Researcher: The target is a phage tail assembly chaperone-like domain-containing protein from Chromobacterium: MLMIAKLPNGMINVPADQLAELGIDEATASRLIRAAKLELLRIERDRRLVASDKTQLPDAPYSAEQRSAWQAYRKQLRDMPESVADIDHVIWPACPA

The starting antibody Fv, with residues numbered sequentially along each chain, is: VH: QVQLVQSGAEVKKPGSSVKVSCKASGGSINDFSISWVRQAPGQGLEWMGWIFPEYDLTNYAQKFQGRVIITADESSNTAYMELNSLKSEDTAVYYCAKVGNYDGSDGQREDVSGLAIWGQGTMVTVSS VL: DIVLTQTPLSLPVSLGDQASISCRSSQSISSSNPGLGLHWYLQKPGQSPKLLIYKVSNRASGVPDRFSGSGSGTDFTLKISRVEAEDLGVYFCSQMTALATTTFGAGTKLELK

Structure prediction before any mutation:
Amino acid sequence: MLMIAKLPNGMINVPADQLAELGIDEATASRLIRAAKLELLRIERDRRLVASDKTQLPDAPYSAEQRSAWQAYRKQLRDMPESVADIDHVIWPACPA
Amino acid sequence: QVQLVQSGAEVKKPGSSVKVSCKASGGSINDFSISWVRQAPGQGLEWMGWIFPEYDLTNYAQKFQGRVIITADESSNTAYMELNSLKSEDTAVYYCAKVGNYDGSDGQREDVSGLAIWGQGTMVTVSS
Amino acid sequence: DIVLTQTPLSLPVSLGDQASISCRSSQSISSSNPGLGLHWYLQKPGQSPKLLIYKVSNRASGVPDRFSGSGSGTDFTLKISRVEAEDLGVYFCSQMTALATTTFGAGTKLELK
Repeated sequence: MLMIAKLPNGMINVPADQLAELGIDEATASRLIRAAKLELLRIERDRRLVASDKTQLPDAPYSAEQRSAWQAYRKQLRDMPESVADIDHVIWPACPA
Repeated sequence: QVQLVQSGAEVKKPGSSVKVSCKASGGSINDFSISWVRQAPGQGLEWMGWIFPEYDLTNYAQKFQGRVIITADESSNTAYMELNSLKSEDTAVYYCAKVGNYDGSDGQREDVSGLAIWGQGTMVTVSS
Repeated sequence: DIVLTQTPLSLPVSLGDQASISCRSSQSISSSNPGLGLHWYLQKPGQSPKLLIYKVSNRASGVPDRFSGSGSGTDFTLKISRVEAEDLGVYFCSQMTALATTTFGAGTKLELK
């Protein structure tokens, strides 16, 4: 169940399917729903950043080319919330080999 | 606890604009909606609109649609209300206010609690 | 648009009196829509408004228990069981939607006789 973390009136953890019965218009509901989906994307993005943290250690056994590839991958991850075209069909960057 | 501190009094000529600031402390303005409410001398309260910066979402009262612009700057933790094409009837005290729970100390536990925290008000006088 | 009608507009009292202020809504504020809220504010002379009662009957933090709110549908009441000097000022009822669209009543001035 998709949850809206907070409404403008201060209600918290509101199921997305209840927005209409709260009197929220469809255009505003769509913006709230998109914001909730972006937050889920940020959680998954952060998991992928954490999983790749070890590649950024100064003594990691990587070539200069491998380090550059991991840095580019992590930049793509950091940029995802602003660059995603379709929040319902997210295409994640491929992990370097 | 969140606190809201507003900019100082202003005297404006008809046809000009005013921009009132509302600086938050004790919490990030990105985490809650900020409403603007005005009060003409000797009169009641009139809601103007709000901003919820996290959603990049604004809502304006129909009376002010087209004349009011409400914005927020997360880096300075400050909300702004700009009112254009000023008239003498725009002479009022302008308040910012936060929707929030009554204890204010738990910014993660908000409920339908009305406008729980108010700024001190900014007097805007419009005279020729 | 919802119109909130407060009565009386002026309420002269002696300290220790019971006071009662009415707020009537042009549309029902239904308990079946939990996003709608009827709230009460006090504005003391020279001060910002302060939240007293939210969602009809809940006292805001620090509000004495001599304040109580009640009502349903279109009719709502704020009561003060024993008026004290610090209670003087203007009382506003207010309606707020889930999108925080807000309407205020015209206010009731509680003042000494």

Where do they meet?

Modeller: At the target loop from A5 to N13, the stretch from L22 to D25, and the helical face carrying T28, R31, L32 and A35. All structures and outcomes here are model predictions, not experimental results.

Researcher: Good or bad for binding: light-chain A to G at position 100?

Modeller: Neither, by prediction, so alanine stays. Its methyl group rests on target P8, whereas glycine only brushes P8 and N9. That small contact seems dispensable.

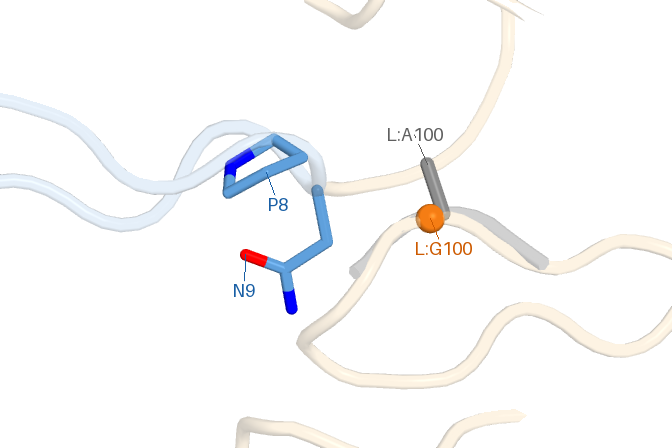
Light-chain A to G at position 100 beside target P8 and N9, with the old side chain gray, the new one orange and target residues blue. In every panel, a dashed line is a polar contact in that particular model; the text counts only contacts that most of the models share.

Researcher: Is heavy-chain Y to K at position 55 bad news?

Modeller: Yes, predicted binding is far worse. This CDR-H2 tyrosine hydrogen-bonds to the backbone of target K6 and lies against K6, L32 and A35. With lysine, no reliable pose emerges. A flexible, positive side chain probably suits neither that nonpolar patch nor the nearby positive charges.

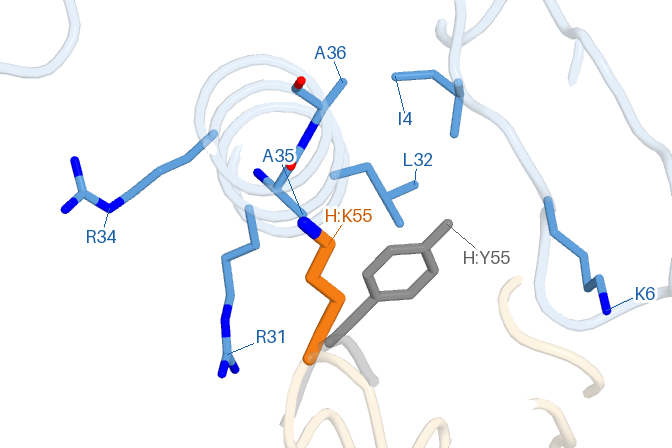
Heavy-chain Y to K at position 55, laid onto the earlier pose, with target residues including K6, R31, L32 and A35.

Researcher: Would heavy-chain V to P at position 112 hurt the grip?

Modeller: Yes, it is expected to weaken it. This CDR-H3 valine touches target M11, while proline makes no lasting contact. Heavy-chain Y102 picks up target G10 and M11, apparently without compensating.

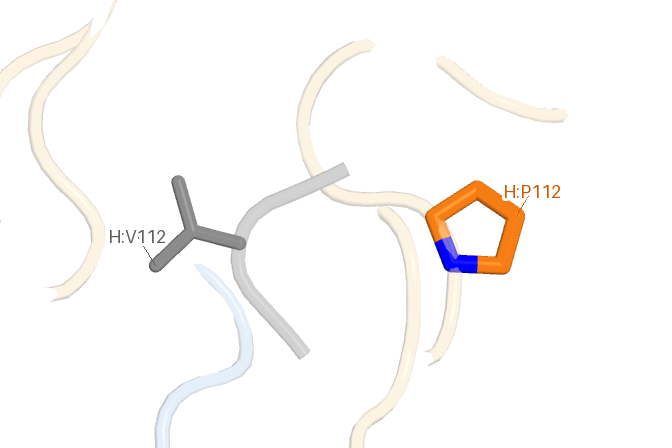
Heavy-chain V to P at position 112, with the old binder laid onto the new pose.

Researcher: Imagine only heavy-chain F to M at position 52. How does affinity compare?

Modeller: Predicted affinity is higher, making this the best design so far. Both side chains cover target K6, L7 and P8, but flexible methionine may let its neighbours settle differently. Heavy-chain E54 gains a salt bridge to K6, and heavy-chain N30 takes over a backbone hydrogen bond to K6 from heavy-chain D31. Heavy-chain Y55 trades its hydrogen bond with K6 for a backbone one to target R31.

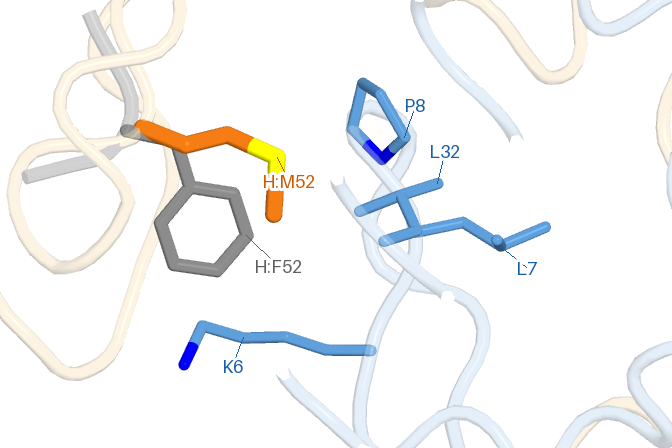
Heavy-chain F to M at position 52 with target K6, L7, P8 and L32.

Researcher: Does light-chain A to V at position 98 leave binding unchanged?

Modeller: No, predicted binding drops sharply. Valine keeps this CDR-L3 position's backbone hydrogen bond with target N9 and its contact with L22, and adds I24, while heavy-chain Y55 loses its bond to target R31. The contacts hardly explain so large a drop, though a branched side chain may be awkward here.

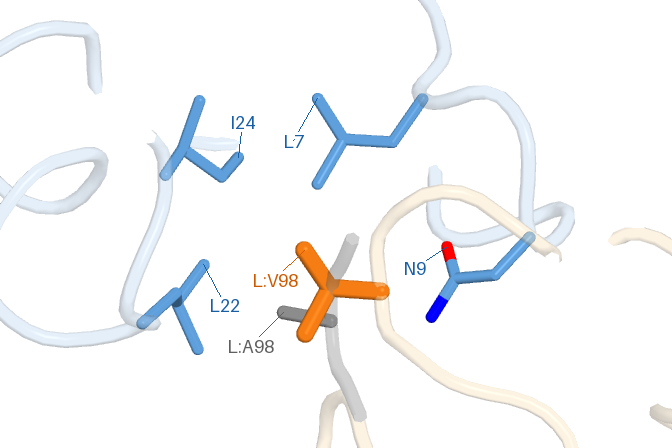
Light-chain A to V at position 98 with target L7, N9, L22 and I24.

Researcher: Good or bad: heavy-chain N to T at position 101, E to Q at 110 and V to P at 112?

Modeller: Good, by prediction, and all three carry forward into the best design so far. Threonine rests on target G10, where asparagine had no stable contact. Positions 110 and 112 make no lasting contact before or after, so proline no longer has an M11 contact to forfeit. No single replacement can take the credit.

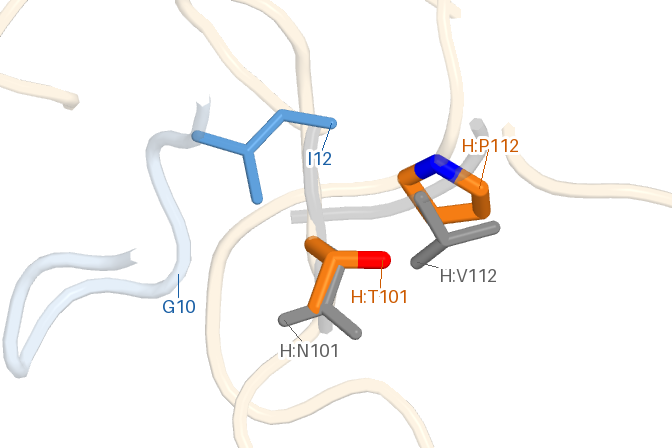
Heavy-chain N to T at position 101 and V to P at 112, with target G10 and I12.

Researcher: Is it bad news to combine heavy-chain D to L at position 31, Y to L at 55 and G to I at 100?

Modeller: Yes, computed binding is much weaker. Leucine 31 makes fuller contact with target K6, but leucine 55 only grazes L32 and A35, losing the tyrosine's K6 contact and R31 bond. Isoleucine 100 loses glycine's faint touch on target N9 and G10. Losing the aromatic ring is a plausible cause, though not isolated here.

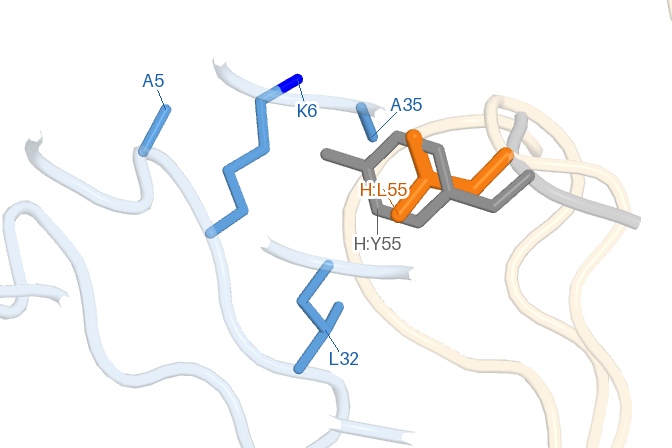
Heavy-chain Y to L at position 55 with target A5, K6, L32 and A35.

Researcher: Would heavy-chain D to Y at position 103 hurt the grip?

Modeller: Yes, the prediction is weaker binding. Aspartate and tyrosine both lie against target I12, and heavy-chain T101 now touches it too. These contacts don't explain the loss.

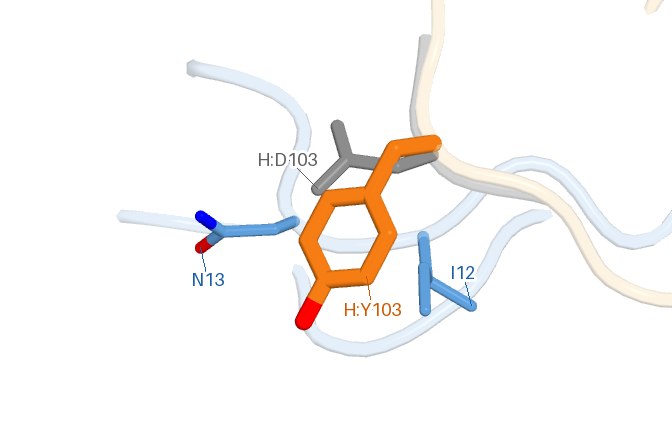
Heavy-chain D to Y at position 103 with target I12 and N13.

Researcher: Imagine heavy-chain D to A at position 56, with light-chain G to T at 35 and L to R at 99. How does affinity compare?

Modeller: It is predicted to be lower. Heavy-chain position 56 just skims target R31 either way. Light-chain threonine 35 touches target M11 and L22 but loses glycine's backbone hydrogen bond to N9. Arginine 99 keeps target I24 and forms a salt bridge with D25, but lets go of T28. The new charge pair apparently cannot offset the combined losses.

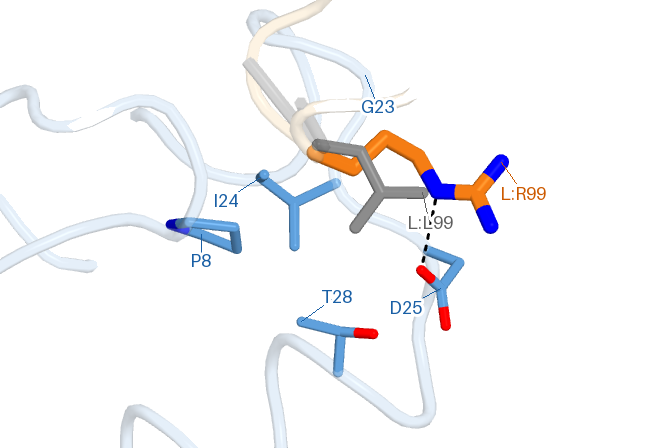
Light-chain L to R at position 99 with target residues including I24, D25 and T28.

Researcher: Does heavy-chain E to F at position 54 leave binding unchanged?

Modeller: No, modelled binding falls steeply. Phenylalanine lies against target K6 and E39 but cannot replace glutamate's salt bridge with K6. Backbone bonds from heavy-chain N30 and Y55 to the target also go. This suggests that pairing K6's charge matters more than covering it.

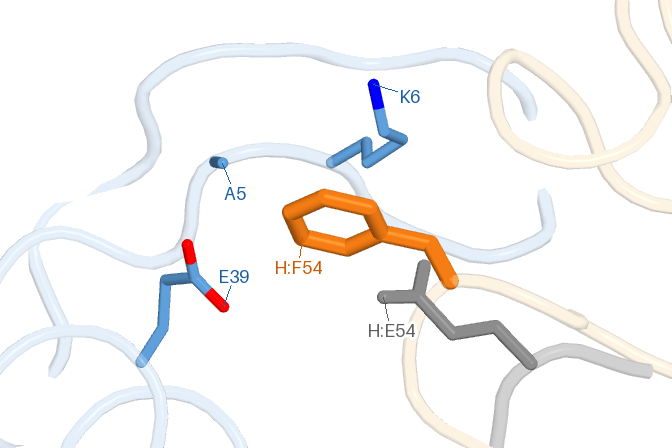
Heavy-chain E to F at position 54 with target A5, K6 and E39.

Researcher: Good or bad: heavy-chain N to S at position 30, T to S at 101 and Y to K at 102?

Modeller: Bad, by prediction. None of the new residues holds the target steadily. Position 30 loses its bond to target K6, and 101 its contact with G10. In the best design so far, heavy-chain Y102 lies along target N9, G10 and M11, hydrogen-bonds to N9, and pairs backbone to backbone with G10 and I12. All of that disappears, as does the K6 salt bridge.

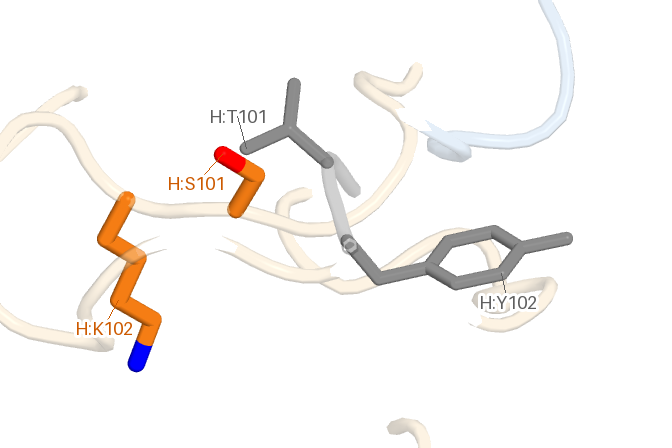
Heavy-chain Y to K at position 102 and T to S at 101, with the old binder laid onto the new pose.

Researcher: Is heavy-chain Y to K at position 102 bad news on its own?

Modeller: Yes, it is enough to lower predicted binding. Lysine only grazes target I12. Heavy-chain R109 finds target M11, V14 and Q18, but several K6 contacts vanish. The ring probably helps position the backbone for pairing.

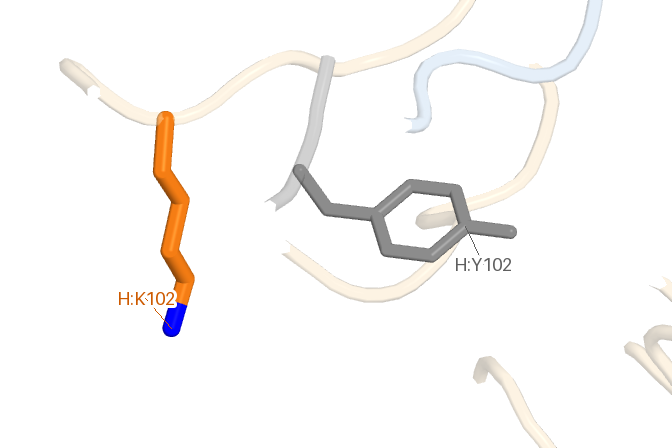
Heavy-chain Y to K at position 102, with the old binder laid onto the new pose.

Researcher: Would heavy-chain Y to Q at position 102 hurt the grip?

Modeller: Yes, computed binding weakens. Neutral glutamine also gives up the tyrosine's network and scarcely reaches target I12. That points to the missing tyrosine, rather than lysine's charge, as the shared problem.

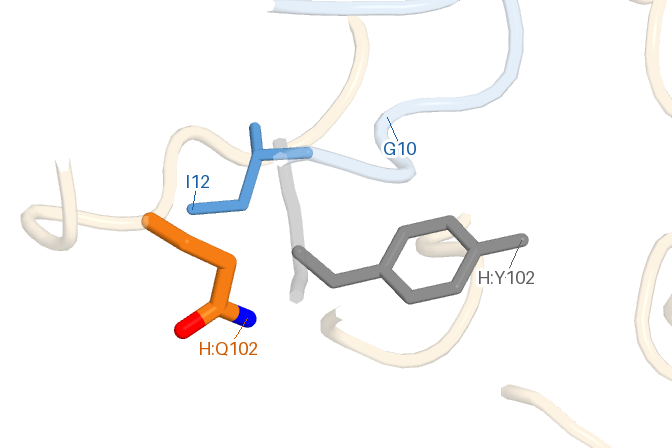
Heavy-chain Y to Q at position 102, with the old binder laid onto the new pose beside target G10 and I12.

Researcher: Imagine heavy-chain S to N at position 33 and D to Y at 103, with light-chain L to I at 99. How does affinity compare?

Modeller: Expected affinity is lower. Asparagine 33 keeps serine's hydrogen bond to the target P8 backbone and adds L7. Tyrosine 103 still touches target I12, while isoleucine 99 keeps I24 but loses T28. The tyrosine is unfavorable alone, so the other replacements are hard to judge.

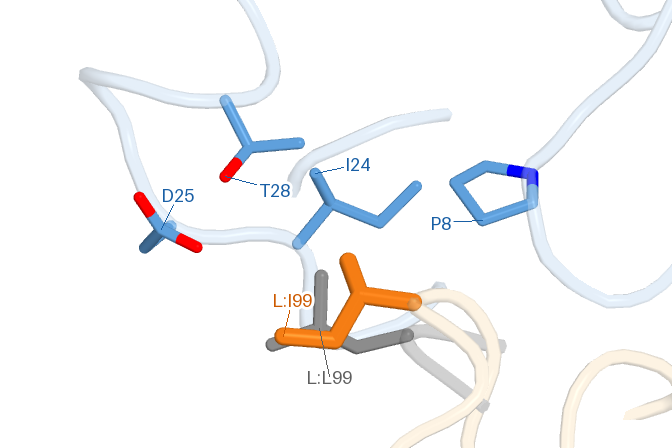
Light-chain L to I at position 99 with target P8, I24, D25 and T28.

Researcher: Do heavy-chain G to S at position 100 and D to S at 103, with light-chain G to H at 35, leave binding unchanged?

Modeller: No, predicted binding goes down a long way. Serine 100 stays at the fringe of target N9, and serine 103 loses I12. Light-chain histidine 35 touches target M11 but lacks the backbone bond to N9. The glycines may allow turns that other residues resist, but the effects cannot be separated.

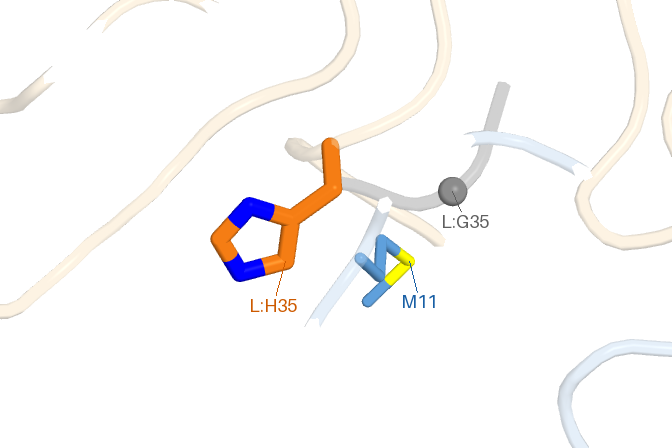
Light-chain G to H at position 35, with the old binder laid onto the new pose beside target M11.

Researcher: Good or bad: light-chain L to M at position 99?

Modeller: Good, by prediction, and it becomes the best design so far. Methionine keeps leucine's contacts with target I24 and T28 and extends to D25. Its longer, unbranched side chain probably follows this surface more closely.

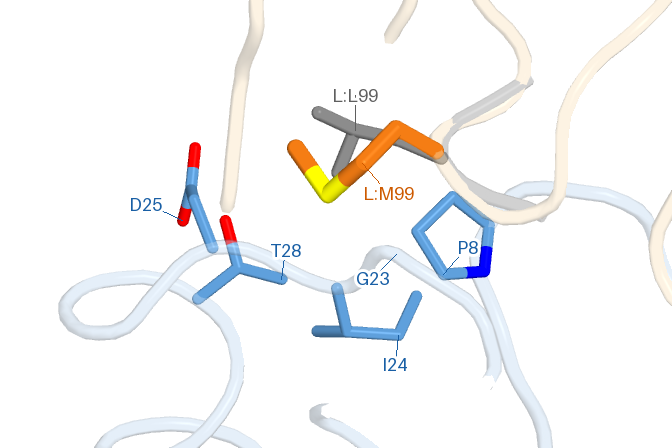
Light-chain L to M at position 99 with target residues including I24, D25 and T28.

Researcher: Is heavy-chain L to G at position 57 bad news?

Modeller: Yes, modelled binding is far weaker. Leucine leans on target R31, which glycine hardly reaches. Heavy-chain N30, E54 and Y55 also lose their hold on target K6, so leucine may brace CDR-H2 as a whole.

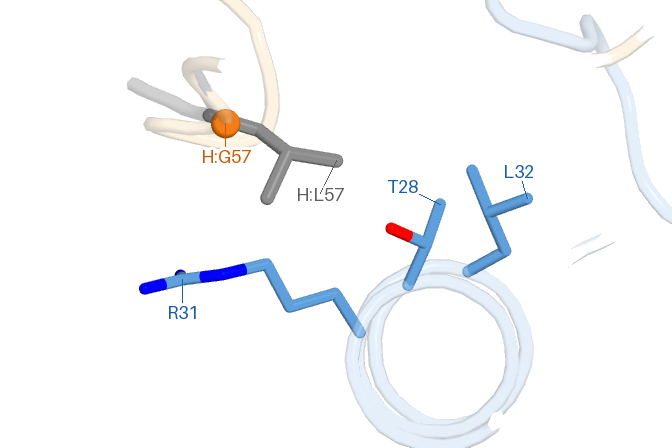
Heavy-chain L to G at position 57 with target T28, R31 and L32.

Researcher: Would heavy-chain S to F at position 33 hurt the grip?

Modeller: Yes, it is predicted to weaken it. Phenylalanine spreads over target K6, L7, P8 and G10 but sacrifices serine's hydrogen bond to the P8 backbone. Heavy-chain M52 loses target K6 and L7, suggesting that the ring crowds out a useful neighbour.

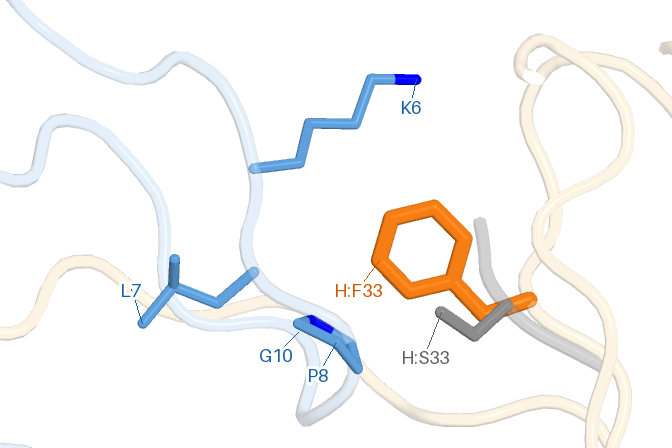
Heavy-chain S to F at position 33 with target K6, L7, P8 and G10.

Researcher: Which design is best overall?

Modeller: The mutant carrying heavy-chain M52, T101, Q110 and P112 with light-chain M99. Its interface is confidently modelled, and it is predicted to bind far better than the start: VH: QVQLVQSGAEVKKPGSSVKVSCKASGGSINDFSISWVRQAPGQGLEWMGWIMPEYDLTNYAQKFQGRVIITADESSNTAYMELNSLKSEDTAVYYCAKVGTYDGSDGQRQDPSGLAIWGQGTMVTVSS VL: DIVLTQTPLSLPVSLGDQASISCRSSQSISSSNPGLGLHWYLQKPGQSPKLLIYKVSNRASGVPDRFSGSGSGTDFTLKISRVEAEDLGVYFCSQMTAMATTTFGAGTKLELK

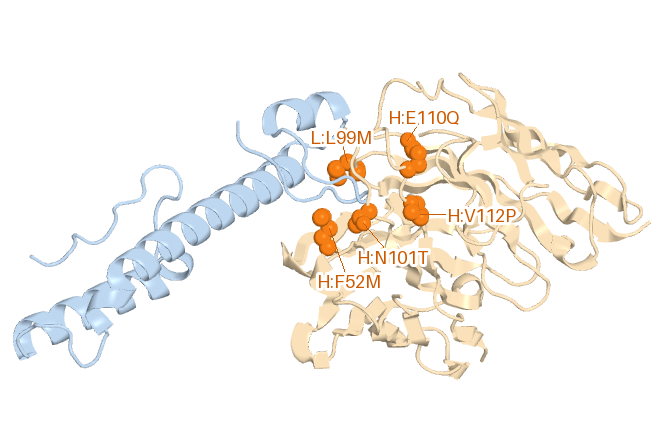
The final complex, with the target pale blue, the binder pale orange and side chains that differ from the start as orange spheres.

Researcher: What does this target want from a binder?

Modeller: The predictions favor a close fit around the target loop from K6 to I12. On the heavy chain, that means flexible, nonpolar M52 over K6 to P8, acidic E54 paired with K6, small polar S33 at the P8 backbone, and aromatic Y102 along N9 to I12. Heavy-chain Y55 and L57 supply a ring and nonpolar bulk against the target helix at R31, L32 and A35.

On the light chain, they favor small A98 and, less certainly, G35, both offering backbone bonds to target N9, with unbranched M99 across I24, D25 and T28. They disfavor giving up either interface tyrosine, the K6 salt bridge or heavy-chain L57, and adding bulk at heavy-chain 33 or 103 or light-chain 98, even when it brings new contacts.